A small, polar protein surface poses an awkward chemical problem. Its charged and hydrogen-bonding groups are already well served by water, and a binder must replace that water with partners that fit at least as well. The target here was a bacterial HTH arsR-type domain-containing protein, possibly just one domain of it. The site spanned helices, loops and a short stretch of strand, and it mixed basic, acidic and neutral side chains.

The target sequence was: MSQTTVKLMQECAPVFNLLQDHRRLEILNILFDHPDLSVSELAASLELSRPAVSHHLKLMLDHQLVRVEQRGKERYYTVNLSPSLELLRRLVASLEKDIS

The starting binder, an antibody Fv, was: VH: QVQLVQSGAEVKKPGASVKVSCKASGYTFDDDGIEWVRQAPRQGLEWMGEILLYNDLTRLNQKFKDRVTMTRDTSTSTVYMELSSLRSEDTAVYYCARGDRRIIGDYWGQGTLVTVSS VL: DIVMTQTPLSLSVTPGQPASISCRSSQSVEDINGYTYLYWYLHKPGQPPQLLIYEASNRFSGVPDRFSGSGSGTDFTLKISRVEAEDVGVYYCMQALRIPFTFGGGTKVEIK

Predicted structure:
């Protein structure tokens, strides 16, 4: 296995770890259907506290699963899967090259 | 400097309603929540619900769902909790407390005694 | 609802001695990454409740370092390394992972 494949696996691992949590999957699912939601709107849909939702969103933001826009004093979140999808494409391509 | 000041004590008859106010000062009122917590005599603390100040969304303890209304007046930086169909078991001190995106109950109001007597 | 169980119901402590209060939740109040939505409050006579600890172990601003929180999952502890007269009151744990937020039954701390 090439060093390129190893590095891509290391870059993908945090994304897979974040997606194992069913609450983060539900956040993504909600945002996919209803983009541009605040912490309060997401918390209401999940019966979670605002601190719990905010923590999940910070982890997802840090790993580029969502993006955020500030409007006044409130922040609105949207799905941002393109960076992760590109990473996965590169991993698949690198693995295919390694096994050929 | 953060301060929550509540309305004064009230005496009510069973079946009446009570409306407790909580006026906030010393912080930004637009991205936080206000929690309502009560303590009946010789009892522990009980969470009643919250109002999220961004959009006035309320989330209530199911125990009180049909009897509690929470509202906000942005012009006076005041939130209100109204409890209807009062019973003697509703005699308690009622507190408001601030909650933000990380910390629940970092600042509390002084409490409002509501006495329900027949 | 998540039930929070505190022990003991009361403590009588000689000034300067340690105290330990236990809080157990009926469900985990910790997420998969170890973040914990467990709070400790002190309710002194004649005062509103005041925050001591958030996220199980983080002292709130201005809280003396003789207070410490620990624990994970379902089992949590508040310790006071040296109890002082000003520490008298009822201590409550609370979970704020899920609504309704729920408190423990309280632990009354008194000076002998």
């Amino acid at each position: 296995m090439s060093q390129t494949t190893v590095k891509l696996m290391q870059e993908c691992a945090p994304v897979f770890n974040l997606l194992q949590d069913h609450r983060r999957l539900e956040i993504l699912n909600i945002l996919f259907d209803h983009p541009d939601l605040s912490v309060s709107e997401l918390a209401a849909s999940l019966e979670l506290s605002r601190p719990a939702v905010s923590h999940h969103l910070k982890l997802m933001l840090d790993h580029q699963l969502v993006r955020v826009e500030q409007r006044g004093k409130e922040r609105y979140y949207t799905v941002n899967l393109s960076p992760s999808l590109e990473l996965l494409r590169r991993l698949v391509a690198s693995l295919e090259k390694d096994i050929s | 400097q953060v301060q929550l000041v509540q309305s004064g004590a009230e005496v009510k008859k069973p079946g009446a309603s009570v409306k407790v106010s909580c006026k906030a000062s010393g912080y930004t009122f637009d991205d936080d929540g206000i929690e309502w917590v009560r303590q009946a005599p010789r009892q522990g603390l009980e969470w009643m619900g919250e109002i999220l100040l961004y959009n006035d969304l309320t989330r209530l303890n199911q125990k009180f769902k049909d009897r509690v209304t929470m509202t906000r007046d942005t012009s006076t930086s005041t939130v209100y909790m109204e409890l209807s169909s009062l019973r003697s078991e509703d005699t308690a001190v009622y507190y408001c407390a601030r909650g933000d995106r990380r910390i629940i109950g970092d600042y509390w109001g002084q409490g409002t005694l509501v006495t329900v007597s027949s | 609802d998540i039930v929070m169980t505190q022990t003991p119901l009361s403590l009588s402590v000689t000034p300067g001695q340690p105290a330990s209060i236990s809080c157990r939740s009926s469900q985990s109040v910790e997420d998969i990454n170890g973040y914990t939505y467990l709070y400790w409050y002190l309710h002194k006579p004649g005062q509103p409740p005041q925050l001591l600890i958030y996220e199980a172990s983080n002292r709130f601003s201005g809280v003396p370092d003789r207070f410490s929180g620990s624990g994970s999952g379902t089992d949590f502890t508040l310790k006071i390394s040296r109890v002082e007269a000003e520490d008298v009151g009822v201590y409550y744990c609370m979970q704020a992972l899920r609504i309704p937020f729920t408190f423990g039954g309280g632990t009354k701390v008194e000076i002998k």

Residues were numbered sequentially along each chain, not by an antibody convention, and those labelled heavy or light belong to the binder. All structures and binding effects were computed rather than measured, so even the plausible ones remain predictions. Each variant added one mutation to the running best and was compared with it.

The first variant, light F101H, exchanged a CDR-L3 phenylalanine for a smaller, more polar ring. The starting design had no reliable placement on the target, so the old residue had no assignable contacts. In the prediction, the mutation seemed to hurt binding. The variant could not be placed reliably either, which left no structural explanation, and the start remained the running best.

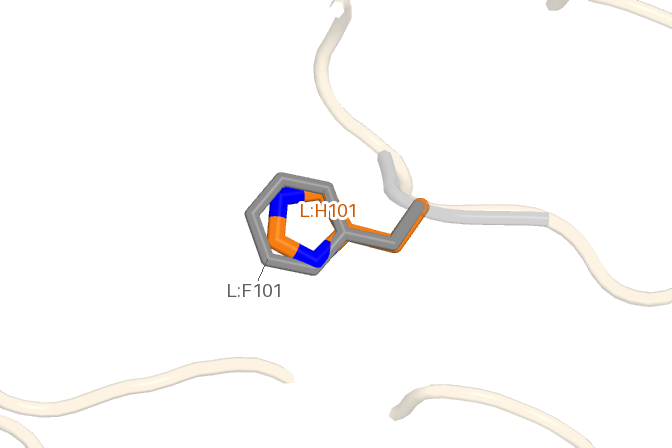
Light F101H is shown with the old binder laid onto the new pose, the old side chain gray and the new one orange, while target residues, blue in these close-ups, are too distant to be drawn. Here and below, any dashes link polar atoms that lie close in one sampled model; the text follows the consensus of the predictions, so the two can differ.

Heavy R101E reversed a charge in CDR-H3, where the arginine's contacts were likewise unknown. The computed verdict was that it strengthened binding, and it was carried forward. A well-defined complex emerged, in which the glutamate lay against target V39 and formed a salt bridge with target R75. An arginine here would probably have repelled that target arginine. The new attraction apparently outweighed the cost of sitting near another acid, target E74.

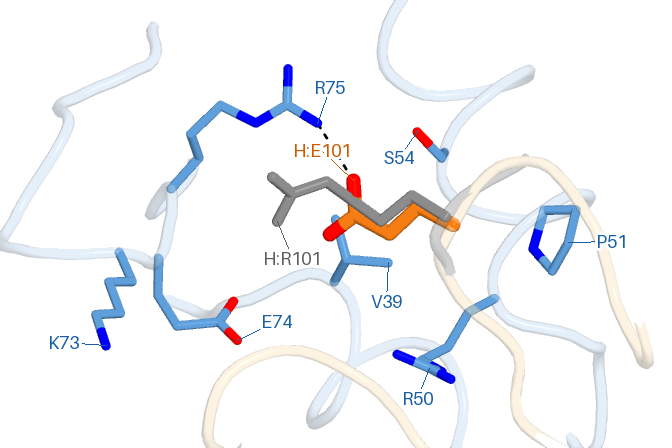
Heavy R101E is shown with target V39, R50, P51, S54, K73, E74 and R75.

Heavy E101G removed the side chain that touched target V39 and paired with target R75. Basically, this pushed predicted binding far downward. The model no longer settled on a binding geometry. Glycine offered neither charge nor packing surface, and it may also have made the loop more flexible.

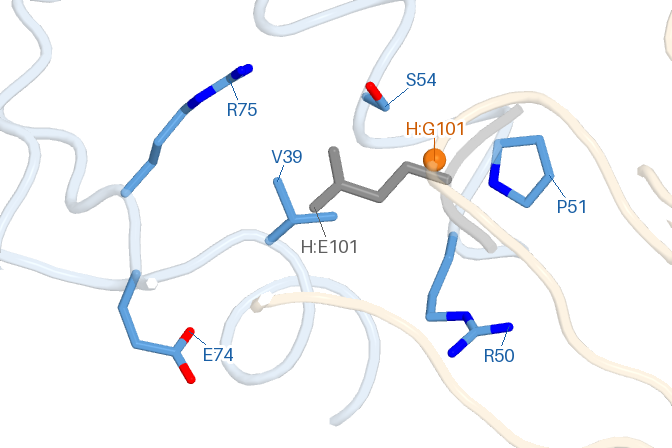
Heavy E101G is shown with target V39, R50, P51, S54, E74 and R75.

Heavy E101M replaced the same salt-bridging glutamate with a long, uncharged side chain. This appeared to harm modelled binding, and the placement again became uncertain. Methionine could in principle have packed against target V39, but it could not balance the charge of target R75. Taken together, the arginine, glycine and methionine results suggested that the negative charge mattered, and heavy E101 stayed.

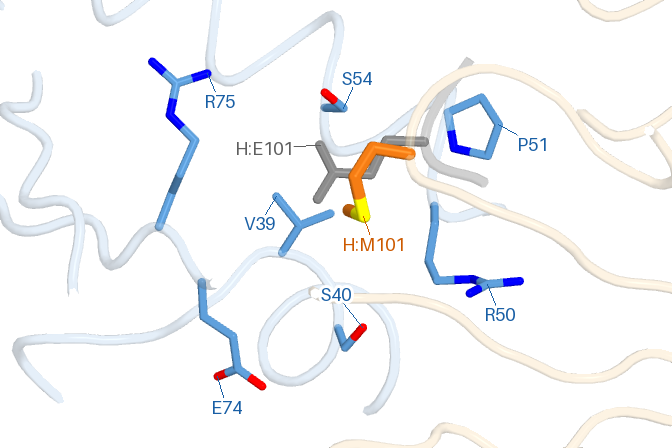
Heavy E101M is shown with target V39, S40, R50, P51, S54, E74 and R75.

Heavy R102F put an aromatic ring at the neighbouring position, where arginine only grazed target P51. The best guess from the prediction was that binding stayed about the same. The phenylalanine brushed target P51, S54 and R75. Elsewhere, heavy E101 met target S54 and lost its close approach to target E74, light N33 hydrogen bonded to target R24, and light R98 leaned on target L48. Neither side chain at heavy 102 engaged the target firmly, which probably explained the indifference. The arginine was retained.

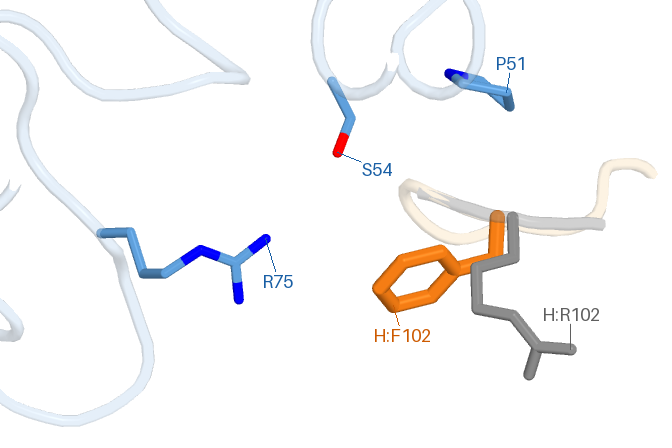
Heavy R102F is shown with target P51, S54 and R75.

Light Y35V shortened a CDR-L1 residue that rested against target H55. In short, it moved predicted binding downward. No dependable complex remained to inspect, but a short, branched valine was unlikely to cover the histidine as a broad tyrosine ring could.

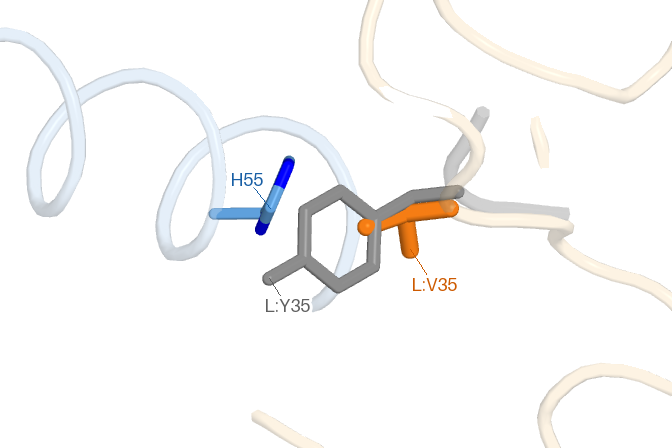
Light Y35V is shown with target H55.

Light Y35L put a larger aliphatic group than valine in place of that tyrosine on target H55. This also seemed to hurt computed binding. Leucine still reached the histidine, and the contacts of light N33 with target R24 and light R98 with target L48 appeared without making up the difference. The two substitutions suggested that hydrophobic contact alone was insufficient, and that tyrosine's flat ring, or perhaps its hydroxyl, contributed. Light Y35 was kept.

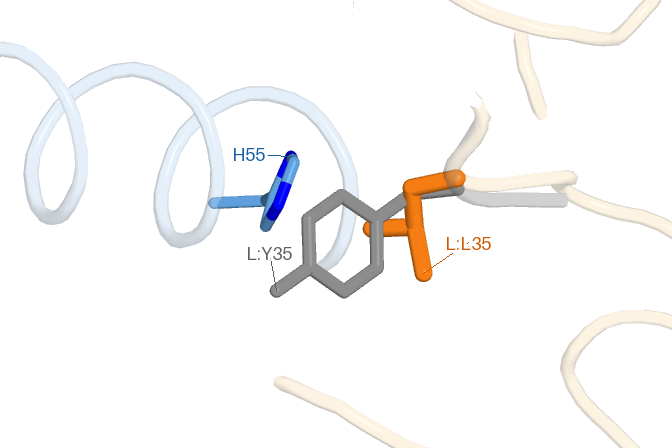
Light Y35L is shown with target H55.

Heavy G99D added an acidic side chain to a CDR-H3 glycine whose backbone hydrogen bonded to target R50. The expectation from the model was much weaker binding. The variant had no trustworthy placement. An acid near an arginine might have looked attractive, but the existing bond used the main chain, and glycine probably allowed a close approach or a loop shape that aspartate could not. The glycine stayed.

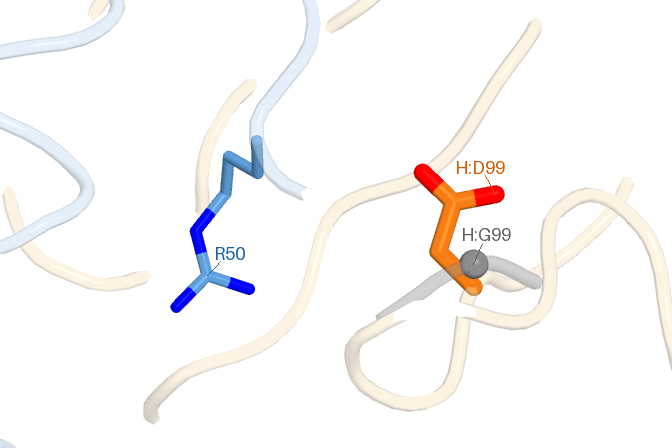
Heavy G99D is shown with target R50.

Light I99R changed a CDR-L3 isoleucine that lay against target E47 and shared a backbone-to-backbone hydrogen bond with it. Put simply, it drove predicted binding sharply down. With the complex now poorly defined, there was no evidence of a salt bridge to target E47. The branched isoleucine may have supported the backbone pairing in a way that a long, charged arginine did not, and it was retained.

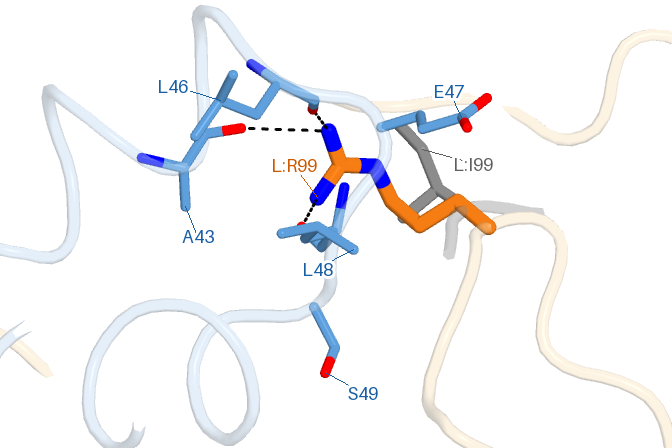
Light I99R is shown with target A43, L46, E47, L48 and S49.

Light D31L placed a hydrophobic residue in CDR-L1, where aspartate hydrogen bonded to target H55. It appeared to damage modelled binding severely. The binder could no longer be positioned with confidence. A leucine side chain cannot form that hydrogen bond, so the histidine may have been left without a polar partner. The running best kept its aspartate.

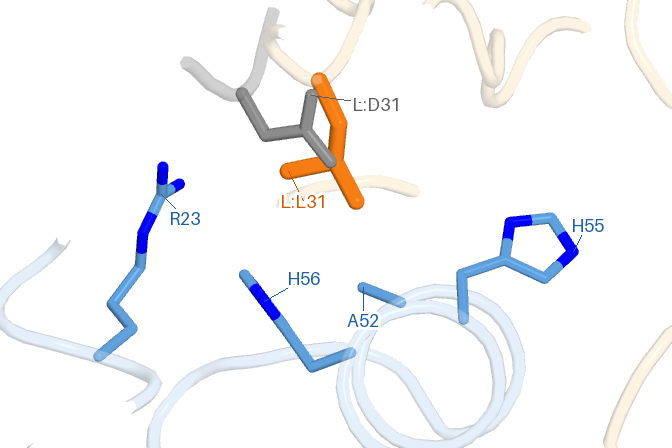
Light D31L is shown with target R23, A52, H55 and H56.

Heavy D30T neutralized a CDR-H1 aspartate that packed against target K73 and formed a salt bridge with it. My reading of the prediction was that binding hardly changed. Threonine only skimmed the lysine, while light N33 and light R98 again picked up target R24 and L48, respectively. Either those contacts compensated or the salt bridge was worth little, as is common when water can reach an ion pair. The mutation was not carried forward.

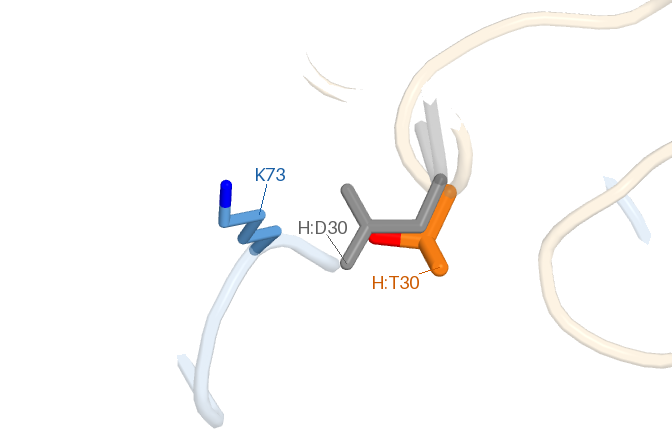
Heavy D30T is shown with target K73.

Heavy L52I moved the branch point of a CDR-H2 side chain that sat against target S40 and R50. In essence, it pushed computed binding upward, and this variant became the running best. Isoleucine kept both contacts, heavy N55 gained a hydrogen bond to target S40, and light R98 settled against target L48. Meanwhile, heavy D31 lost its contact with target K73 and came near the like charge of target E74. The changed shape may have seated CDR-H2 better, although the contacts did not single out a cause.

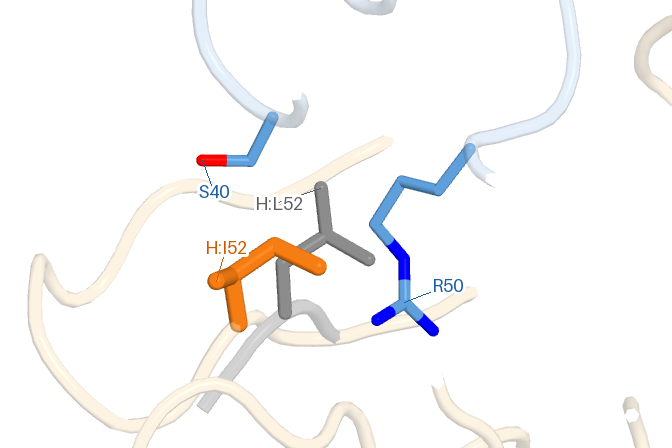
Heavy L52I is shown with target S40 and R50.

Heavy E50Y substituted an aromatic residue for a CDR-H2 glutamate that formed a salt bridge with target R50. This seemed to hurt predicted binding badly. Tyrosine packed against the arginine, but the ion pair was gone. Heavy R59 gave up its packing with target A43 and traded a hydrogen bond to the backbone of target L48 for one to that of target L46, and heavy I104 lost target P51. Target R50 probably needed the countercharge, and the bulky ring may have displaced its neighbours. The glutamate stayed.

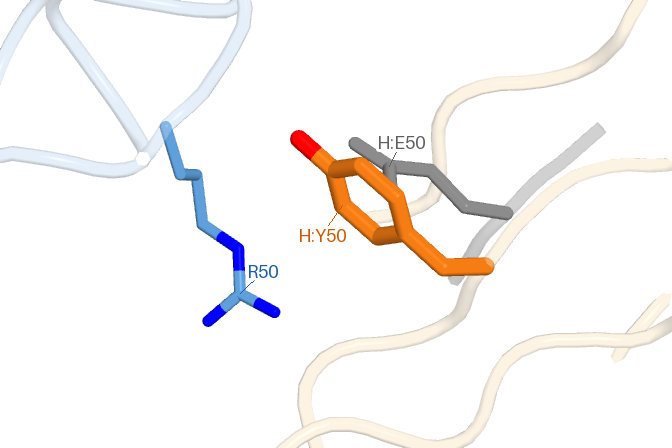
Heavy E50Y is shown with target R50.

Light E55L removed a charge from CDR-L2, at a residue with no persistent target contact. The computed expectation was that it greatly weakened binding. Leucine made no lasting contact either. On the other chain, heavy D31 lost both its backbone hydrogen bond to target R50 and its proximity to target E74. These changes did not explain so large a loss, though an indirect effect on loop arrangement or overall charge was possible. The mutation was set aside.

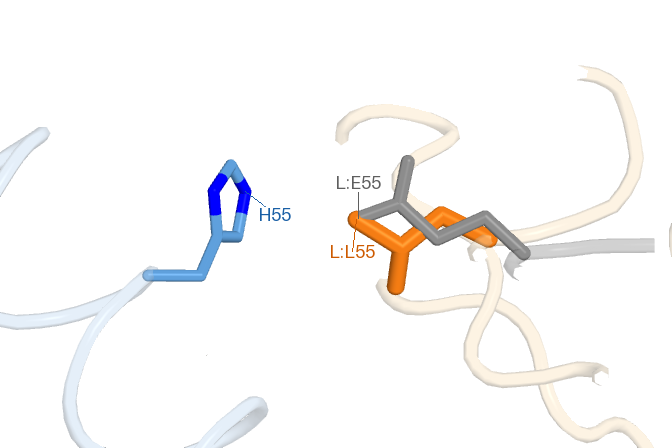
Light E55L is shown with target H55.

Light I32S introduced a small hydroxyl side chain in CDR-L1, where isoleucine pressed against target D21. Basically, it moved predicted binding upward, and it joined the running best. Serine hydrogen bonded to target D21, plausibly suiting a carboxylate better than hydrocarbon had. Its neighbours also gained contacts: light D31 hydrogen bonded to target H56, and light N33 bonded to the backbone of target A52 and packed against target H55. The smaller residue may have let the whole loop fit more closely.

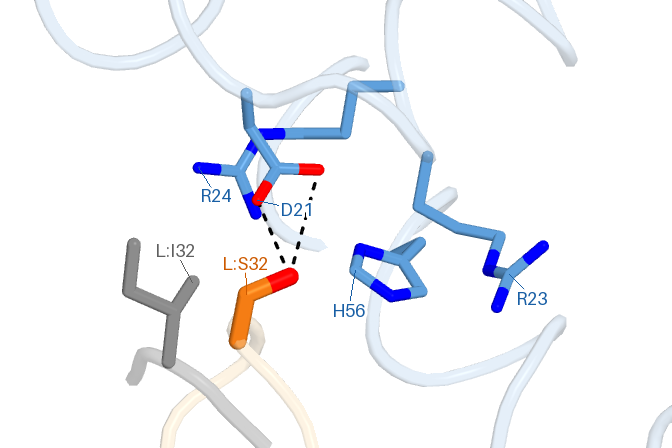
Light I32S is shown with target D21, R23, R24 and H56.

Heavy D31Y replaced a CDR-H1 aspartate that hydrogen bonded through its backbone to target R50 and sat near the like charge of target E74. By the prediction, it seemed not to matter for binding. Tyrosine found no stable contact, and light R98 lost touch with target L48. Relief of repulsion may have offset the lost interactions. The running best was unchanged.

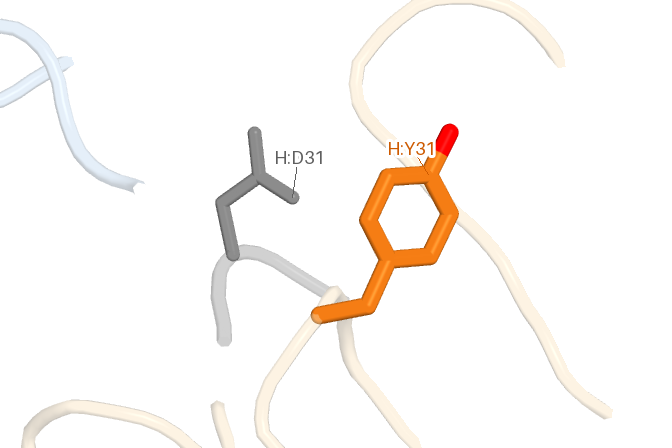
Heavy D31Y is shown with the old binder laid onto the new pose, with no target residue near enough to be drawn.

The best design overall combined heavy R101E, heavy L52I and light I32S. It was predicted to bind far better than the start, with a confidently modelled interface.

Its sequence was: VH: QVQLVQSGAEVKKPGASVKVSCKASGYTFDDDGIEWVRQAPRQGLEWMGEIILYNDLTRLNQKFKDRVTMTRDTSTSTVYMELSSLRSEDTAVYYCARGDERIIGDYWGQGTLVTVSS VL: DIVMTQTPLSLSVTPGQPASISCRSSQSVEDSNGYTYLYWYLHKPGQPPQLLIYEASNRFSGVPDRFSGSGSGTDFTLKISRVEAEDVGVYYCMQALRIPFTFGGGTKVEIK

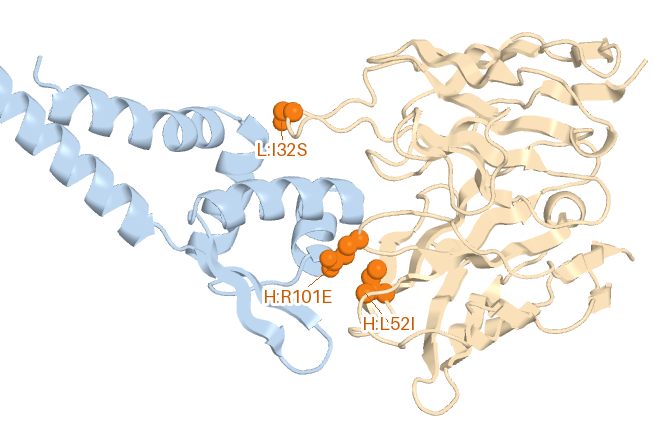
The whole final complex is shown with the target pale blue, the binder pale orange and the side chains that differ from the start as orange spheres.

On the heavy chain, the predictions favored acids facing the target's arginines: heavy E101 against target R75, and heavy E50 against target R50, which also paired with the untested heavy E35. Around target R50 they preferred isoleucine to leucine at heavy 52, and glycine to aspartate at heavy 99. Heavy 30, 31 and 102 each tolerated the one substitution tried.

On the light chain, they favored a small hydrogen-bond donor at light 32 for target D21, along with aspartate at light 31 and tyrosine at light 35 for target H55 and H56. In CDR-L3, whose backbone paired with target E47 and S49, they preferred to keep the hydrophobic light I99 and F101. They argued against exchanging these polar partners for hydrocarbon, replacing the tyrosine ring with an aliphatic group, and adding a charge merely because its opposite lay nearby. They also favored retaining light E55, even though it made no steady contact with the target.